Biochemist: The target is an HPt domain-containing protein from Gammaproteobacteria.

Target sequence: MSEYSYGWEKLHVSIHALAGPGTQSERLVNAVVFNLIHIDSGVDLPPSIRDEFEEFISYISSGEPKGEEGTVEAKVNTFSDFDLKLAVERIISFYDQVCRYMEPS

Starting antibody Fv, with its heavy chain (HC) and light chain (LC) each numbered sequentially: VH: QVQLVQSGGGLVKPGGSLRLSCAASGFTLSNFPMSWIRQAPGKGLEWVSDIIDDNGHTEYADFVKGRLTISRDNVKNSMYLHMNSLRVEDTAVYYCARHDLYFNVWGQGTLVTVSA VL: EIVMTQSPGTLSLSPGETATLSCRASQMVSTYRVAWYQQRRGQAPRLLIYGASTRATDTPDRFRGSGSGTDFILTISRLEPEDFAVYYCQYSAGRPSTFGQGTKLEIK

The predicted pose of the binder on its target:
């Protein structure tokens, strides 16, 4: 197994979440909350993408909850359509980059 | 008001079984990763298990693998810790907790005592 | 496995004083994954600080978190009676997610 297989798996499943049912906001929140936050970037990701991934997670989890929601949903609730599109594209980019470290199957 | 209410603890002999319950109110439990964390008397906090969703995304600490099972009932908005083959060292207060990056909502704790 | 080591184990101070609690990770950790929890006697823990330095909603401003890399500090200024409790640091990303062993802040 590749040393980055856990990071790859969580990113892979997050792509499926982004392609799934619900609004784009809902899909983005689910992709992050159920998959990406479980990645330990220093262990699960190649060094070349660690800083950007850490910045992304810190950014998207920086919301201030006012009720039942978590920090990620709180942040995503502030997003414009452009912010949503950009966040989705960043996740796809992380996945693409990790795939380059994986053995062909 | 976001809240986790726990039940199901008690005294059991070594080798015995218990089911701990954790009921959520004020939020939908299935929208969040959920965890069990334990604290032996006079000791620190120790992670036990996570459940992410009903699709089988669960993780367990090595010291409990094969003996404890986490599950979730979305209709009852509750999660459970099914405990089997209990040992004296499993004696602790068990907390359920909700998290995104951190444990930001905690249940009140349930005492499990395992003694001969 | 990343081990979080807290010091001191017990800190005895008086109300009004300043407490300094240390937490050291066994290797470099992402700052955004470090949290501090307070546990008062007979109660569940509660989140105080996340991202090493950001106060949770109900955390008074006398609680300040700092640090990066392997060394993290919780400073509690102008200690109030309710601040005498046990404090845990946590690295939330590891498998397992790990807590420090705790620092007990007790009244002198």

Structural biologist: Every structure and binding outcome here is a prediction, with no measured affinity behind it.

Biochemist: LC S30, in CDR-L1, hydrogen-bonds to target S41 and E54. Does LC S30Y leave predicted binding intact?

Structural biologist: Yes, and it improves it in the model, so the mutation is kept. The tyrosine lies against target E54 and hydrogen-bonds to D51, while LC R33 gains a salt bridge to E54. The longer side chain probably engages this acidic helix more fully.

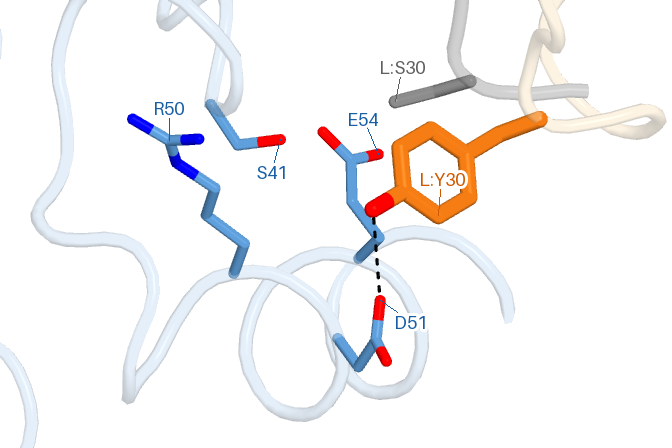
LC S30Y, with the old side chain gray, the new one orange, and target S41, R50, D51 and E54 blue. Dashes in these pictures mark polar contacts in a single prediction; some don't hold up in repeat predictions, and the text doesn't count them.

Biochemist: HC E59, in CDR-H2, packs against and hydrogen-bonds to target Y6. With HC E59D, is the binder predicted to become less sticky?

Structural biologist: No, about equally sticky in the model, and E59 stays. The shorter aspartate makes no lasting contact, suggesting the link to Y6 contributes little.

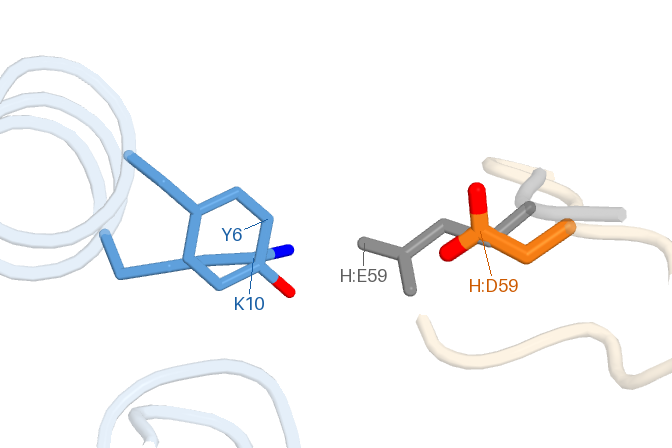
HC E59D beside target Y6 and K10.

Biochemist: HC N31 in CDR-H1 and HC D53 in CDR-H2 only graze target F34. Does N31I with D53L sacrifice predicted binding strength?

Structural biologist: Yes, computed strength is sacrificed. The leucine settles against target F34, while the isoleucine still only grazes it. That added hydrophobic contact doesn't explain the loss, and either mutation could be responsible.

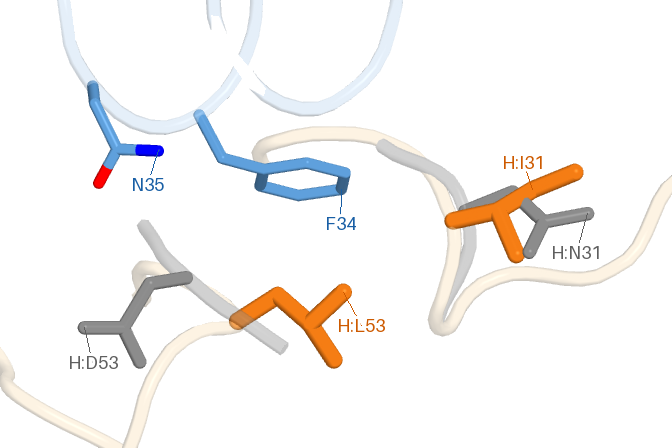
HC N31I and D53L near target F34 and N35.

Biochemist: HC L101, in CDR-H3, rests on target I37. Does L101W leave modelled binding intact?

Structural biologist: No, it impairs predicted binding. Tryptophan touches both I37 and I57 of the target, but HC E59 stops packing against target Y6. The bulky ring may suit this hydrophobic patch chemically yet disturb the fit.

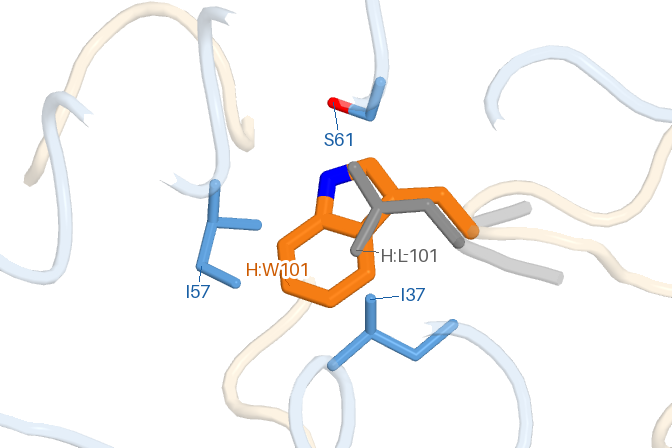
HC L101W with target I37, I57 and S61.

Biochemist: Back to HC N31, at the edge of target F34. Is the N31P mutant predicted to be less sticky?

Structural biologist: Yes, less sticky in the model. Proline brushes F34 just as lightly, so the contacts offer no explanation. It might constrain the loop unfavorably.

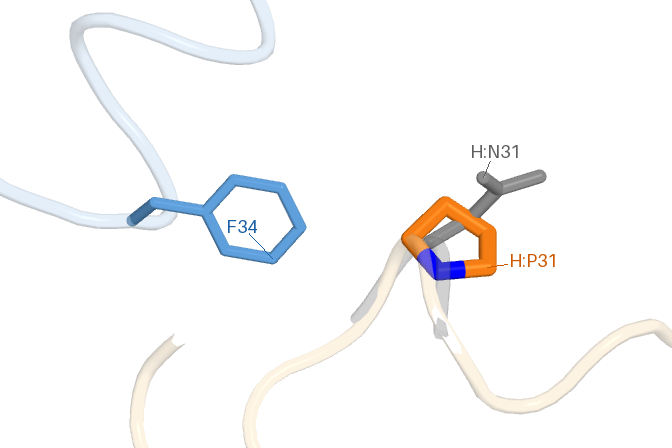
HC N31P near target F34.

Biochemist: LC R33, in CDR-L1, forms a salt bridge with target E54, while LC S92, in CDR-L3, has no stable contact. Does R33P with S92D cost predicted strength?

Structural biologist: Yes, a great deal of computed strength is lost. Neither new residue holds on to the target. Removing a positive charge and adding a negative one probably suits this acidic surface poorly, and proline may distort the loop, but the effects can't be separated.

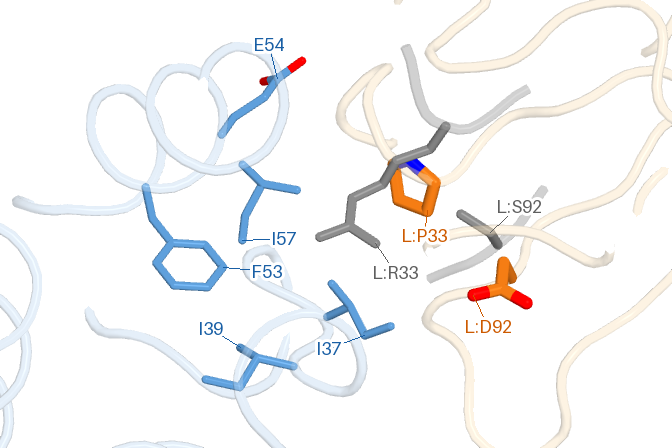
LC R33P and S92D with target I37, I39, F53, E54 and I57.

Biochemist: LC A93, in CDR-L3, just brushes target D40. Does A93S leave predicted binding intact?

Structural biologist: Yes, and modelled binding improves, so this mutation joins LC S30Y. Serine lightly touches target I39 and D40, and HC Y102 now meets target T71. A small polar group may suit the neighboring aspartate, though no new hydrogen bond accounts for the gain.

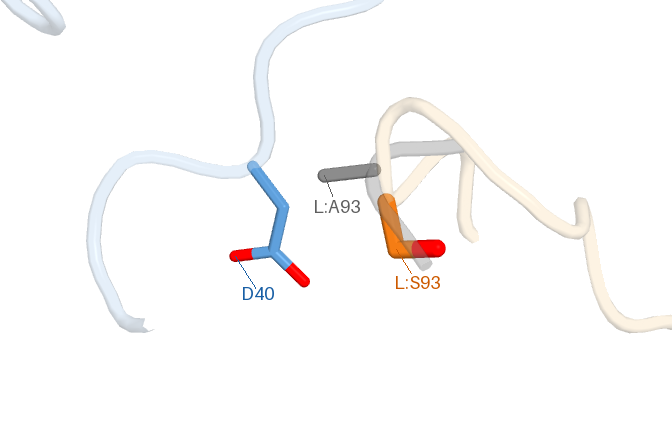
LC A93S beside target D40.

Biochemist: Next door, LC G94 skims target I37 and H38. Does G94E make the binder less sticky in the predictions?

Structural biologist: Yes, far less sticky by computation. Glutamate packs against and hydrogen-bonds to target Y6 and H38, so the new contacts alone would mislead. The loop may need glycine's small size or backbone freedom.

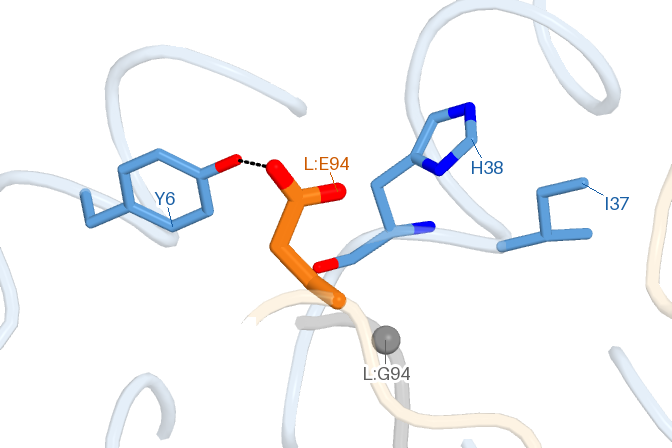
LC G94E with target Y6, I37 and H38.

Biochemist: LC Y30 hydrogen-bonds to target D51 and lies against E54. Does Y30N sacrifice modelled strength?

Structural biologist: Yes, predicted strength falls sharply. Asparagine packs against and hydrogen-bonds to target E54 but loses D51. A nearer polar contact apparently can't replace the tyrosine's reach and broad ring.

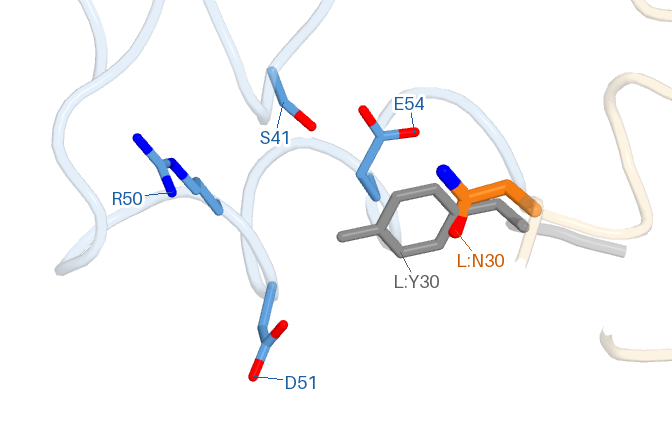
LC Y30N with target S41, R50, D51 and E54.

Biochemist: HC L101 sits on target I37, and LC S93 grazes target I39 and D40. Does HC L101Y with LC S93R leave predicted binding intact?

Structural biologist: No, it severely impairs computed binding. Tyrosine touches target I37 and I57, and arginine forms a salt bridge with D40, but HC Y102 and LC Y50 both leave target T71. The larger side chains may shift the antibody. This echoes HC L101W, although neither mutation can be blamed individually.

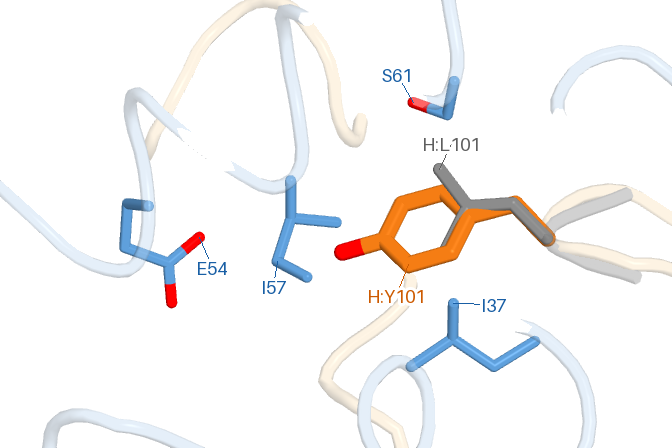
HC L101Y with target I37, E54, I57 and S61.

Biochemist: HC D100, in CDR-H3, packs against target G70 and hydrogen-bonds to T71 and the backbone of T71 and V72. LC Y32, in CDR-L1, covers target E54, I57 and S58, hydrogen-bonding to E54. Is HC D100G with LC Y32S predicted to be less sticky?

Structural biologist: Yes, much less sticky in the model. Glycine only skims target I37, and serine retains just S58. Losing the aspartate's hydrogen bonds at the start of a target helix is a plausible cause, but the lost bond to E54 could matter too.

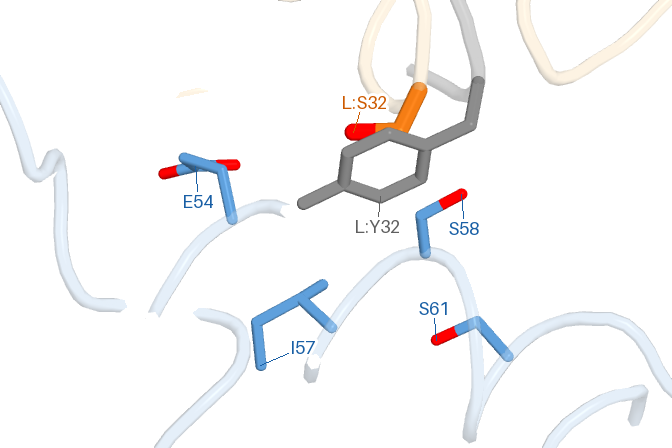
LC Y32S with target E54, I57, S58 and S61.

Biochemist: Consider LC G94 again, lightly touching target I37 and H38. Does G94Q sacrifice predicted strength?

Structural biologist: Yes, modelled strength drops, though less than with glutamate. Glutamine makes only glancing contact with target D40. Since it is neutral, charge alone is unlikely to explain this position's sensitivity.

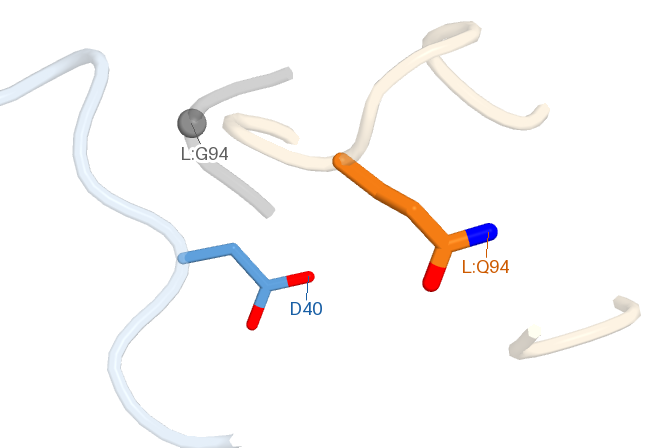
LC G94Q near target D40, with the old binder superimposed on the new pose.

Biochemist: HC P33, in CDR-H1, nestles against target V33, F34 and H38. Does P33Y leave computed binding intact?

Structural biologist: No, it impairs predicted binding. Tyrosine keeps only target H38, and HC Y102 and LC Y50 lose target T71. Proline's compact ring probably fits this largely hydrophobic helix face better.

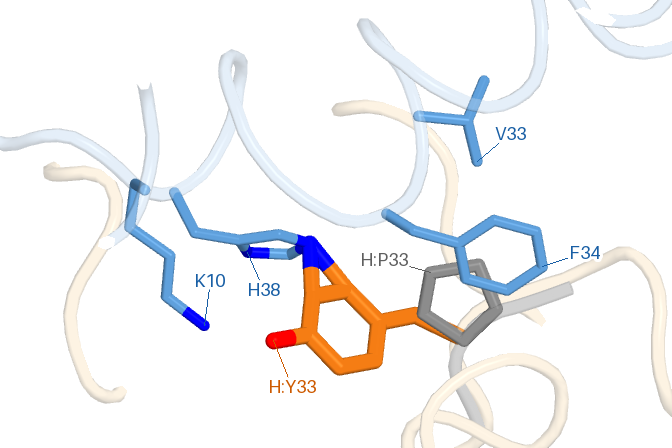
HC P33Y with target K10, V33, F34 and H38.

Biochemist: LC Y30 spans target D51 and E54. With Y30S restoring the original residue, is the binder predicted to become less sticky?

Structural biologist: Yes, far less sticky in the model. Serine hydrogen-bonds to target S41 and E54 again but misses D51, and LC Y32 loses its bond to E54. As with asparagine, a short polar side chain seems a poor substitute for tyrosine.

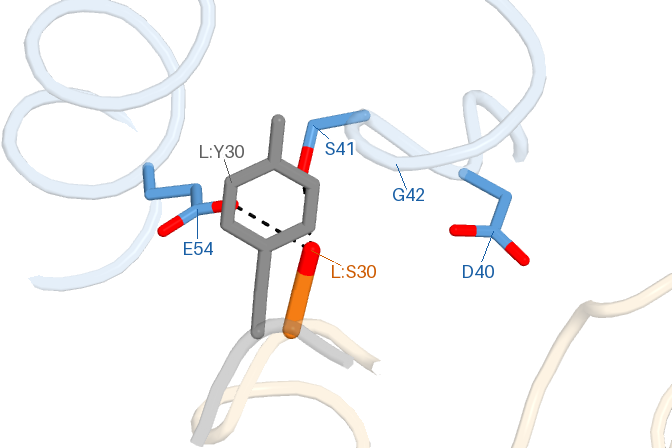
LC Y30S with target D40, S41, G42 and E54, the old binder superimposed on the new pose.

Biochemist: LC Y32 lies across target E54, I57 and S58 and hydrogen-bonds to E54, while LC P96, in CDR-L3, makes no lasting contact. Does Y32N with P96S sacrifice predicted strength?

Structural biologist: No, computed strength improves, and both mutations are kept. Asparagine hydrogen-bonds to the side chain and backbone of target E54 and still touches S58, while serine stays off the target. HC F32 and R98 pick up target E69, and HC H57 bonds to target K10. The amide may suit this helix, or losing proline may relax CDR-L3; the credit can't be divided.

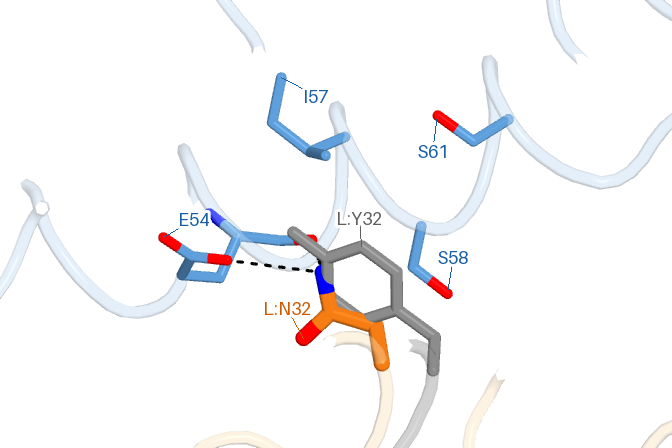
LC Y32N with target E54, I57, S58 and S61.

Biochemist: HC H99, in CDR-H3, brushes target H38, and LC S53, in CDR-L2, has no stable contact. Does HC H99S with LC S53T leave predicted binding intact?

Structural biologist: Yes, modelled binding is essentially untouched, and the best design so far stands. Neither new residue holds the target, which suggests both positions are peripheral.

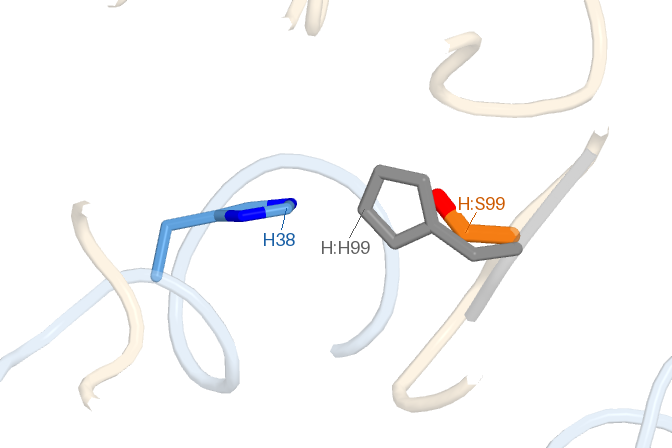
HC H99S near target H38.

Biochemist: LC G94 now skims target I37, H38 and I39. Is the G94S mutant predicted to be less sticky?

Structural biologist: Yes, much less sticky by computation. Serine presses against target H38 and hydrogen-bonds to its backbone, while HC H57 loses its bond to target Y6. Even a small side chain fares poorly, supporting a need for glycine's compactness or flexibility.

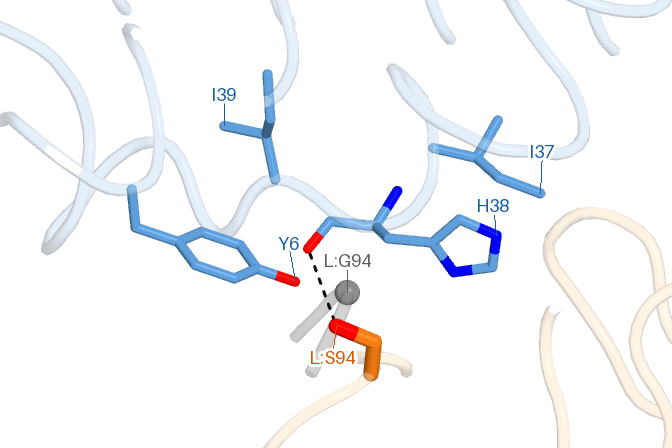
LC G94S with target Y6, I37, H38 and I39.

Biochemist: Which design is best overall?

Structural biologist: The one carrying LC S30Y, Y32N, A93S and P96S. It is predicted to bind far better than the start, with a confidently modelled interface.

Its sequence is: VH: QVQLVQSGGGLVKPGGSLRLSCAASGFTLSNFPMSWIRQAPGKGLEWVSDIIDDNGHTEYADFVKGRLTISRDNVKNSMYLHMNSLRVEDTAVYYCARHDLYFNVWGQGTLVTVSA VL: EIVMTQSPGTLSLSPGETATLSCRASQMVYTNRVAWYQQRRGQAPRLLIYGASTRATDTPDRFRGSGSGTDFILTISRLEPEDFAVYYCQYSSGRSSTFGQGTKLEIK

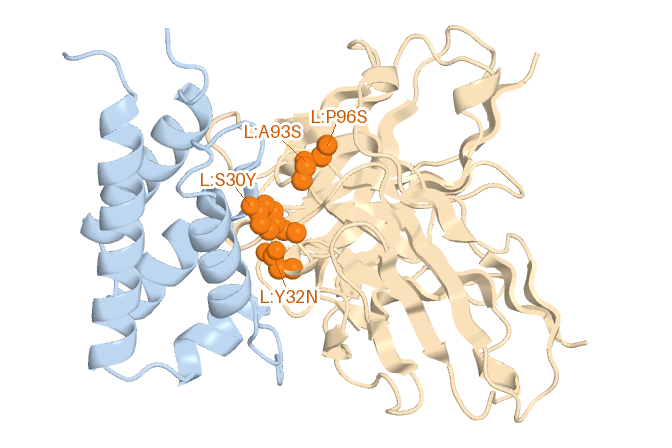
The whole final complex, with the target pale blue, the binder pale orange and the side chains that differ from the start as orange spheres.

Biochemist: What does this target want from a binder?

Structural biologist: Along the target's acidic D51 and E54, the predictions favor hydrogen-bond donors and positive charge: tyrosine at LC 30, arginine at LC 33, and asparagine at LC 32, adopted together with serine at LC 96. On the target's hydrophobic patches they favor modest nonpolar side chains, with HC P33 against V33 and HC L101 against I37 and I57. HC D100 and R98 hydrogen-bond to the target stretch from E68 to T71, and LC R95 pairs with target D44, though their individual contributions are untested.

In CDR-L3, the predictions favor serine at LC 93 and glycine at LC 94. They argue against shortening LC Y30, putting large aromatics at HC 33 or 101, placing proline at HC 31, or adding a side chain at LC 94, even one that makes new hydrogen bonds.